Designing a nanobody against a PqqD family protein

The target is a PqqD family protein from Novosphingobium, possibly a single domain of it: MTPPLTGPISKRHDSFVETAIDDETVMMSLQSGDFFSLRGSAAAIWELLDGTRDRAAICAQLALEHTAQPDDIARDVDAFLNDLVSAGLIAAG

The starting nanobody, numbered sequentially along its chain like the target: QVQLQESGGGLVQAGGSLRLSCAASGRTSSIASMGWFRQAPGKEREFVATVIIRYDFTVYADFVKGRFTLSRDNAKNMVYLQMNSLKPEDTAVYYCGAGESREDFYSESTVDYWGQGTQVTVSS

Computed backbone of the complex, before any changes:
């Protein structure tokens, strides 16, 4: 069971390296050696994980920047944040 | 319910390139992820690359080391694997896999649909 993320969400910078090229962010986990490519919604969410926004603030900011429905935004944010927790790339608090 | 068809395999010299394609048909709206696994003779099938379709997040296995790129055509429910700088160690049957679950996209146990596989042979 995955514990819920509460509080401001930040990147675990010691756990990965990243580079951005055009509309893509490429990352490598220092734990697993796996690579990640973020485009579209994943890239947009990733850019907001700066230690100052909790889940609700992330969703609110995306709603200002996109025409997607609030429920769709929340679903995508929740799902992607869970993937990032599972990969050891983010923390809350 | 979902059918997957791979194409693009073949024989290529080391250092060469090959592009694999996978077409999904049937109830494709239920697909949450699509990707590639491979199986060399005498080995277990291993993860290569998978994209989570809804928010465009792709994961690659560590041995890929930037040599392969997974891409997709949303309108056609197609995924592609562009394979560059191929090595003899990349010789395997490559399988397209699709999952309806969002759990553990790295494991073949979460793959709900498999293609028949396409052979890739890299000669030295």

All structures and outcomes here come from computation, and none has been measured experimentally.

Trial 1. The substitutions are R54P+R102P+S107T. In CDR2, R54 forms a salt bridge with target D76 but lies against the like-charged R75. In CDR3, R102 rests on target A79, and S107 makes no steady contact. The variant ranks higher and becomes the parent, the design on which further substitutions are made. P54 only grazes the target, P102 still meets A79, and T107 stays uninvolved. Binder E103 now lies against target A79 and N82, hydrogen-bonding to the latter. This bond and reduced repulsion from R75 may outweigh the lost salt bridge, though the trial cannot apportion credit.

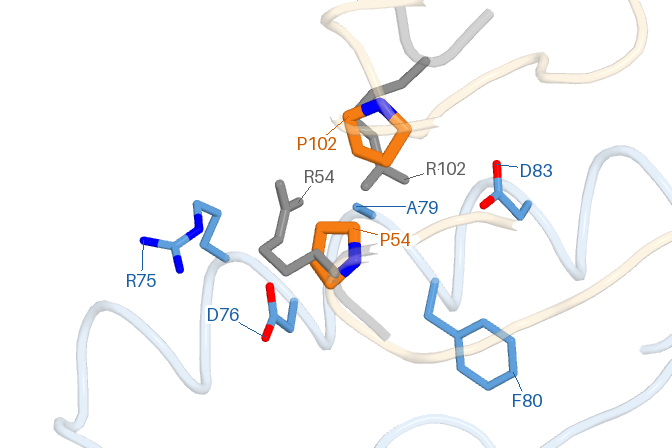
R54P+R102P near target R75, D76, A79, F80 and D83, with old side chains gray, new ones orange and target residues blue. Only one of the repeated predictions is pictured each time, with dashes for its possible hydrogen bonds; some don't hold up in repeat predictions, and the text doesn't count them.

Trial 2. Next comes D56L+F105L. D56 lies against target R39, with a hydrogen bond between their backbones, while F105 contacts target D83. The predicted effect is strongly negative, and the variant cannot be placed reliably on the target. Leucine may be a poor replacement for an acid beside arginine, but F105L could also be responsible.

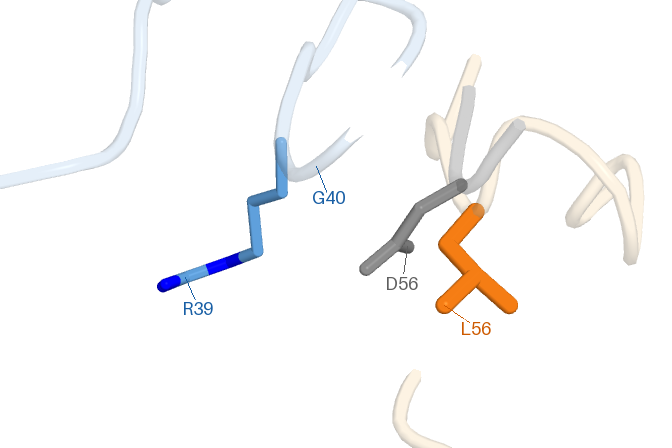
D56L beside target R39 and G40, overlaid on the parent's pose.

Trial 3. V111T changes a CDR3 residue with no steady target contact. It ranks far lower, with no dependable binding mode. The contacts do not explain this; perhaps the valine supports the loop's shape.

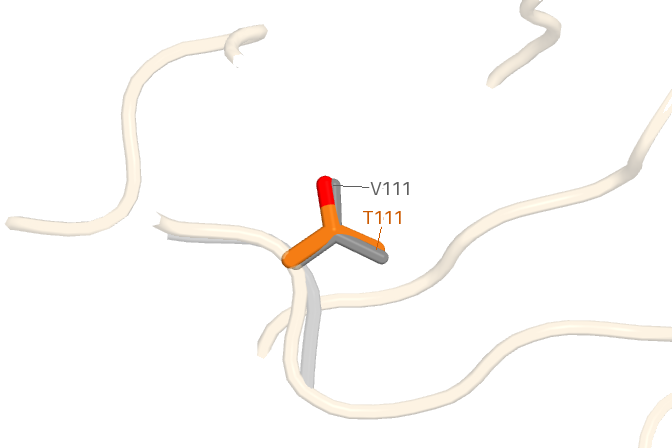
V111T overlaid on the parent's pose, with no target residue near enough to draw.

Trial 4. I52W+D56G alters two CDR2 residues: I52, which brushes target D83, and D56, the partner of target R39. The pair is predicted to impair binding severely, and the model settles on no clear complex. Tryptophan may crowd the site, or glycine may loosen the backbone that pairs with R39.

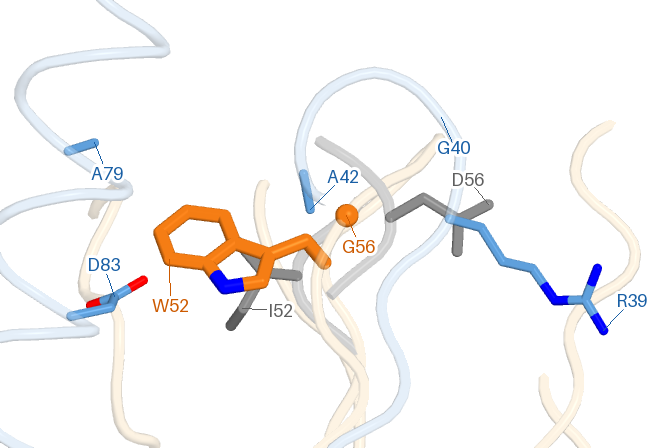
I52W+D56G overlaid on the parent's pose, with target R39, G40, A42, A79 and D83.

Trial 5. In Y55V+D56W, the partner of target R39 changes along with its neighbor. Y55 nestles among target S41, A42, D76, A79 and F80, bonds backbone to backbone with A42, and hydrogen-bonds to D83. The change is predicted to be very damaging, leaving the placement uncertain. Valine probably cannot match the tyrosine's reach and polar tip, although D56W confounds that reading.

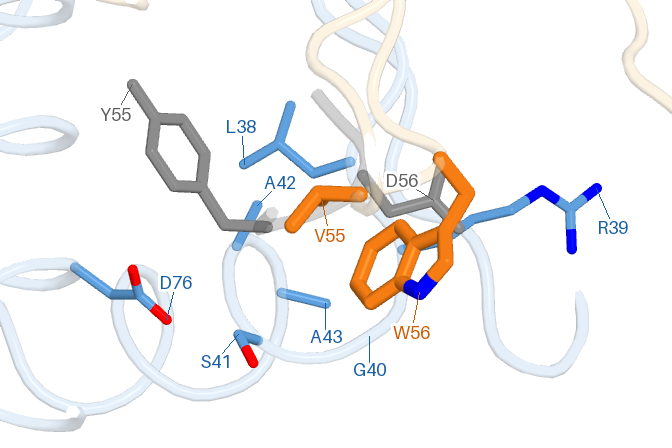
Y55V+D56W overlaid on the parent's pose, near target L38 to A43 and D76.

Trial 6. The variant is D56V+T58I+D104Q. D56 and T58 pair their backbones with target R39 and S37, respectively, and D104 lightly touches target D83 and S86. It ranks well below the parent and yields no trustworthy complex. Backbone bonds do not require a particular side chain, but these replacements might distort the segment that presents them.

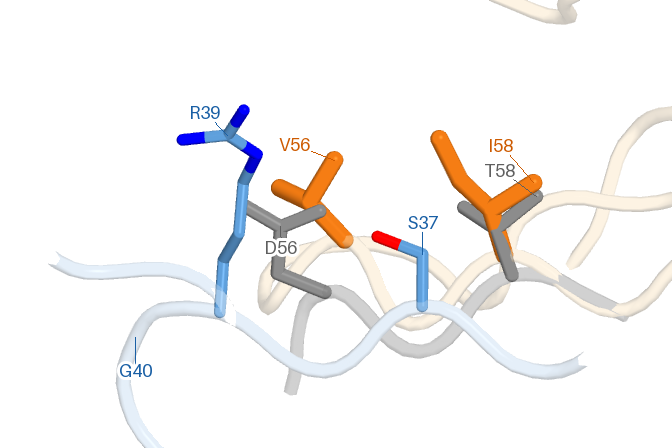
D56V+T58I overlaid on the parent's pose, beside target S37, R39 and G40.

Trial 7. I52S puts a small polar side chain in place of the isoleucine that brushes target D83. It is predicted to improve binding and is carried forward. S52 hardly touches D83 either, and CDR3 rearranges: the contacts of P102 with target A79, E103 with N82 and F105 with D83 weaken, although E103 keeps its hydrogen bond. Binder D104 now lies near the like-charged D83. These shifts do not explain the gain, but serine may suit the acidic surroundings better.

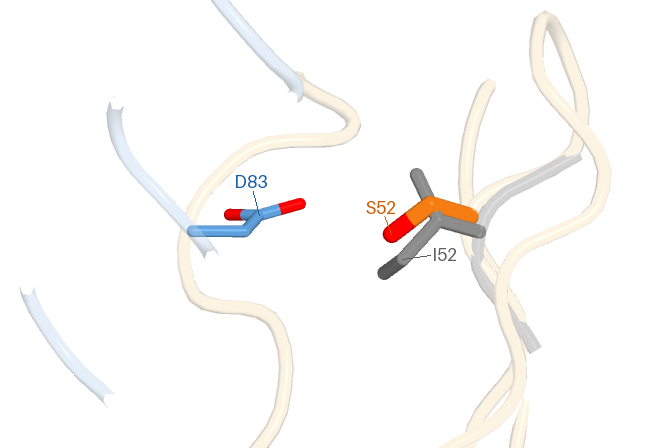
I52S next to target D83.

Trial 8. Y55W+D56I+E103V replaces the tyrosine lying on target A79 and F80, the aspartate at target R39, and the glutamate bonded to target N82. The combination is predicted to be very harmful, and no reliable placement emerges. With several polar groups gone at once, the cause cannot be singled out.

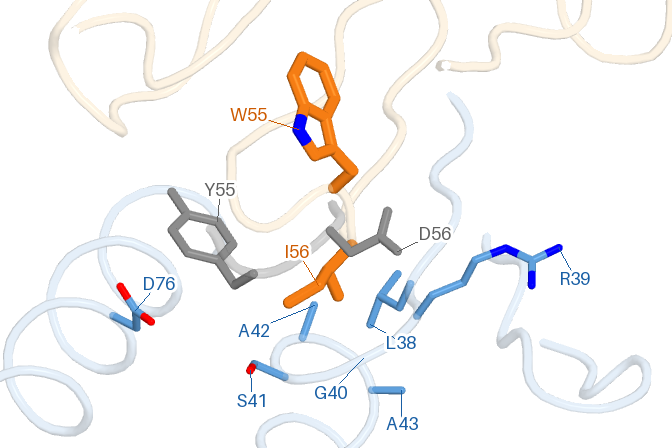
Y55W+D56I overlaid on the parent's pose, near target L38 to A43 and D76.

Trial 9. Consider P102A+D104Y. P102 now only skims target A79 and D83. D104 hydrogen-bonds to target S86 and makes a backbone hydrogen bond to D83, despite their shared charge. The pair is predicted to be tolerated, ranking about level, so the parent stays. A102 grazes D83, while Y104 keeps the backbone bond and rests against S86. Relief of repulsion may be offset by losing the S86 hydrogen bond or the proline.

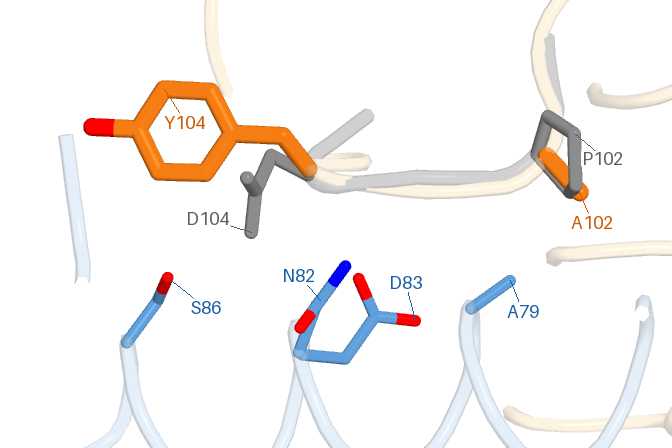
P102A+D104Y with target A79, N82, D83 and S86.

Trial 10. D104G+Y106R changes the same aspartate, together with Y106, which lightly touches target D83, S86 and A87. The predicted effect is positive, and this variant is the new parent. G104 retains the backbone bond to D83, and R106 only skims S86 and A87. A less negative loop may suit this acidic surface. Since D104Y also removed the charge without a net gain, glycine's small size or the new arginine may matter too.

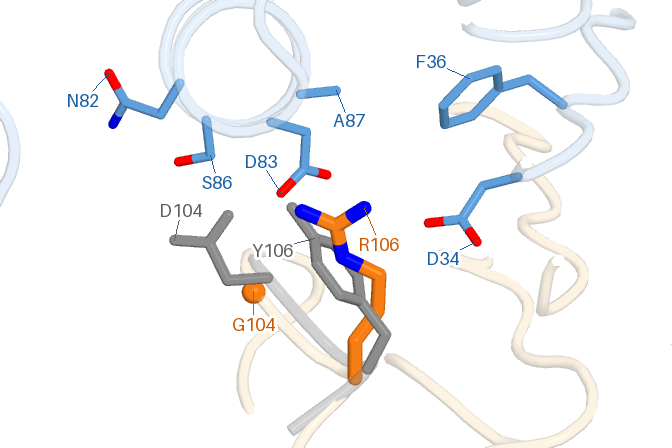
D104G+Y106R with target D34, F36, N82, D83, S86 and A87.

Trial 11. F57M alters the CDR2 ring that sits against target F36, L38, F80 and D83. The ranking is essentially unchanged, and the parent is kept. M57 reaches the same residues. Binder F47 gains contact with target D34 and E103 fits closer to N82, while Y55 eases away from D76. This largely hydrophobic patch appears to accept a flexible nonpolar chain as well as a ring.

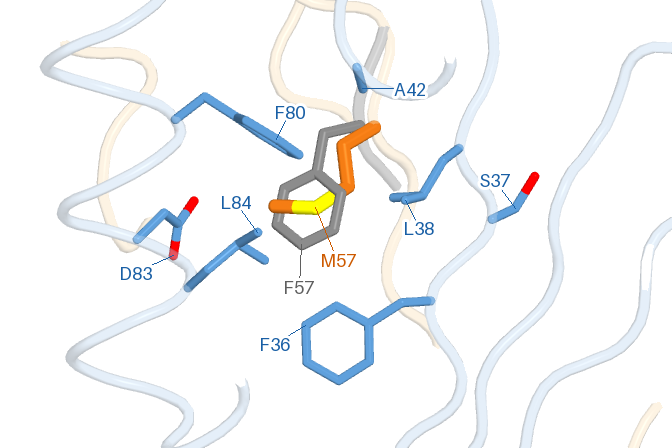
F57M among target F36, S37, L38, A42, F80, D83 and L84.

Trial 12. F57N+R106N changes that ring and the arginine at the edge of target S86 and A87. Binding is predicted to be greatly impaired, with no convincing placement. Unlike methionine, a short polar asparagine probably covers the hydrophobic patch poorly, though R106N may contribute.

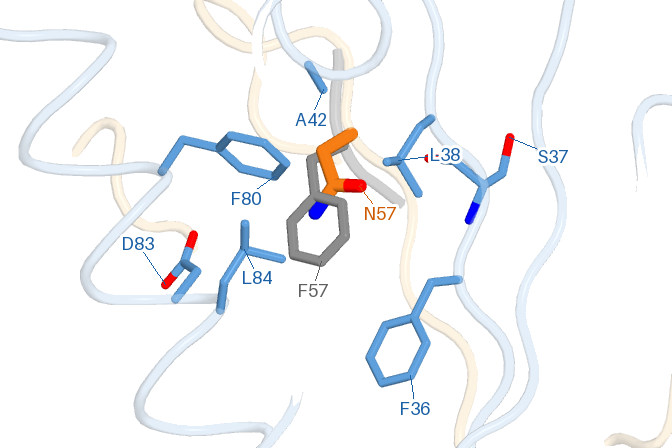
F57N overlaid on the parent's pose, among target F36, S37, L38, A42, F80, D83 and L84.

Trial 13. E103I replaces the glutamate that rests on target A79 and hydrogen-bonds to N82. On its own, it ranks far lower and leaves the binding mode unresolved. Isoleucine's side chain cannot hydrogen-bond, which suggests that this polar link helps hold CDR3 in place.

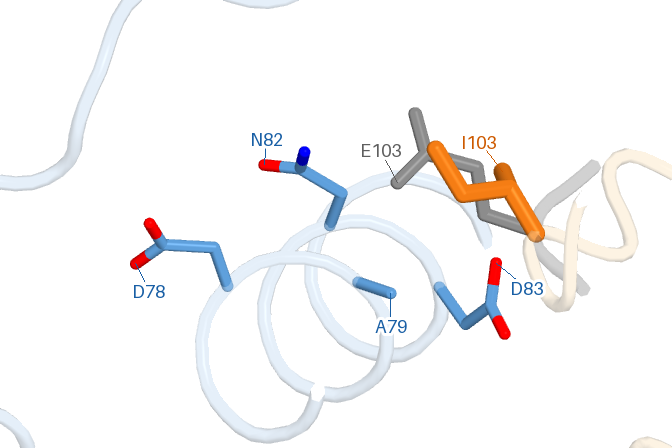
E103I near target D78, A79, N82 and D83.

Trial 14. E103Y+G104R changes that glutamate and the glycine whose backbone bonds to target D83. The predicted effect is large and negative. Y103 still lies on A79, but the N82 bond is gone and R104 makes no steady contact. Binder R106 gains a salt bridge with target D34, which apparently cannot make up for the lost hydrogen bonds.

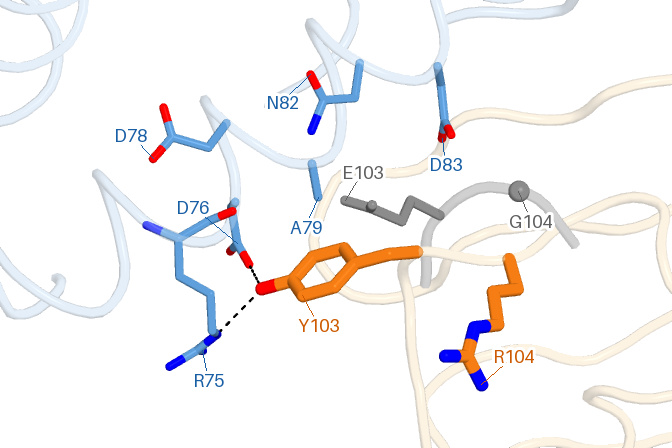
E103Y+G104R with target R75, D76, D78, A79, N82 and D83.

Trial 15. P54I+Y55R replaces the proline that grazes target S41 and D76 and the tyrosine lying on A79 and F80. This is predicted to be highly damaging, and the complex is no longer well defined. Arginine might complement the nearby aspartates, but it probably cannot reproduce the ring's fit. The effect of P54I is not separable.

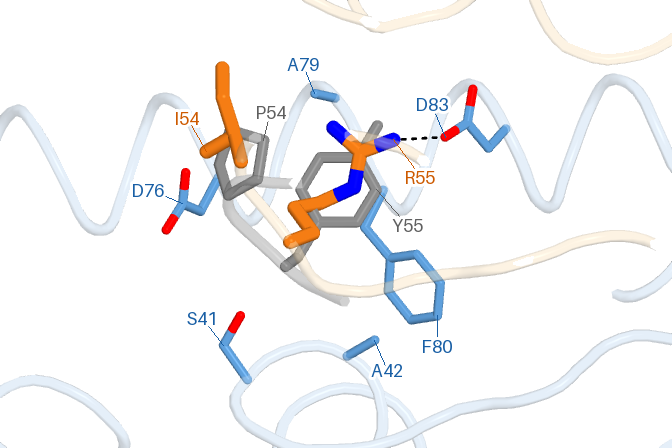
P54I+Y55R overlaid on the parent's pose, with target S41, A42, D76, A79, F80 and D83.

Trial 16. P102R restores the original arginine where proline skims target A79 and D83. The variant ranks lower and is set aside. R102 forms a salt bridge with target D76 but presses against R75, much as R54 once did, and E103 fits closer to target N82. Repulsion from R75, or lost loop stiffness, may outweigh the salt bridge.

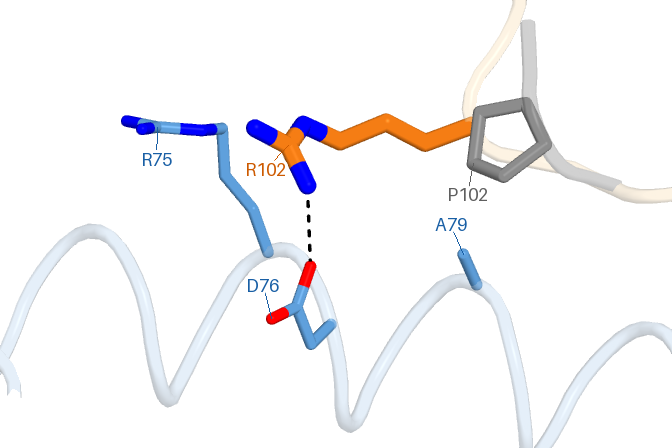
P102R with target R75, D76 and A79.

The best design comes from trial 10 and carries I52S+R54P+R102P+D104G+Y106R+S107T. It ranks far higher than the starting nanobody, and its interface is predicted with confidence.

Its sequence is: QVQLQESGGGLVQAGGSLRLSCAASGRTSSIASMGWFRQAPGKEREFVATVSIPYDFTVYADFVKGRFTLSRDNAKNMVYLQMNSLKPEDTAVYYCGAGESPEGFRTESTVDYWGQGTQVTVSS

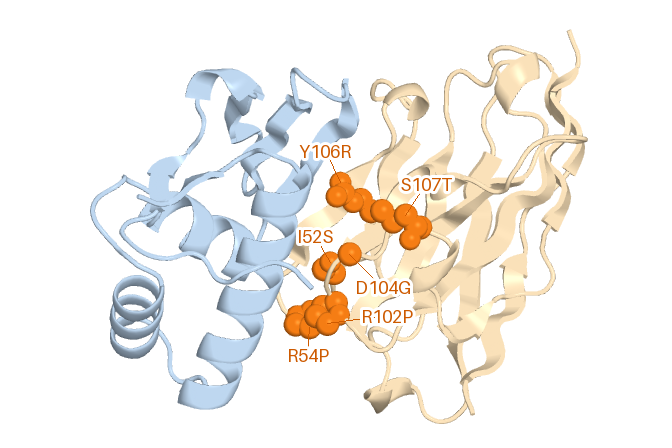
The whole final complex, with the target pale blue, the binder pale orange and side chains that differ from the start as orange spheres.

The predictions favor a binder whose residues 56 to 60 run along the target's strand and adjoining loop, with D56, T58 and Y60 bonding to the backbones of target R39, S37 and F35, and V59 resting on F36. Position 57 needs a sizeable hydrophobic side chain, phenylalanine or methionine, for target F36, L38 and F80. Y55, which lies against the target's helices and bonds to A42 and D83, is best kept along with D56, although neither was changed alone. In CDR3, the predictions favor glutamate at 103 for target N82 and a backbone bond from 104 to D83, with glycine at 104 and arginine at 106 as the best pairing tried. They also favor serine at 52 and, less certainly, proline at 54 and 102. The things to avoid are arginine near target R75, hydrophobic replacements for E103, probably a short polar residue at 57, and threonine at 111, even though that position makes no steady target contact.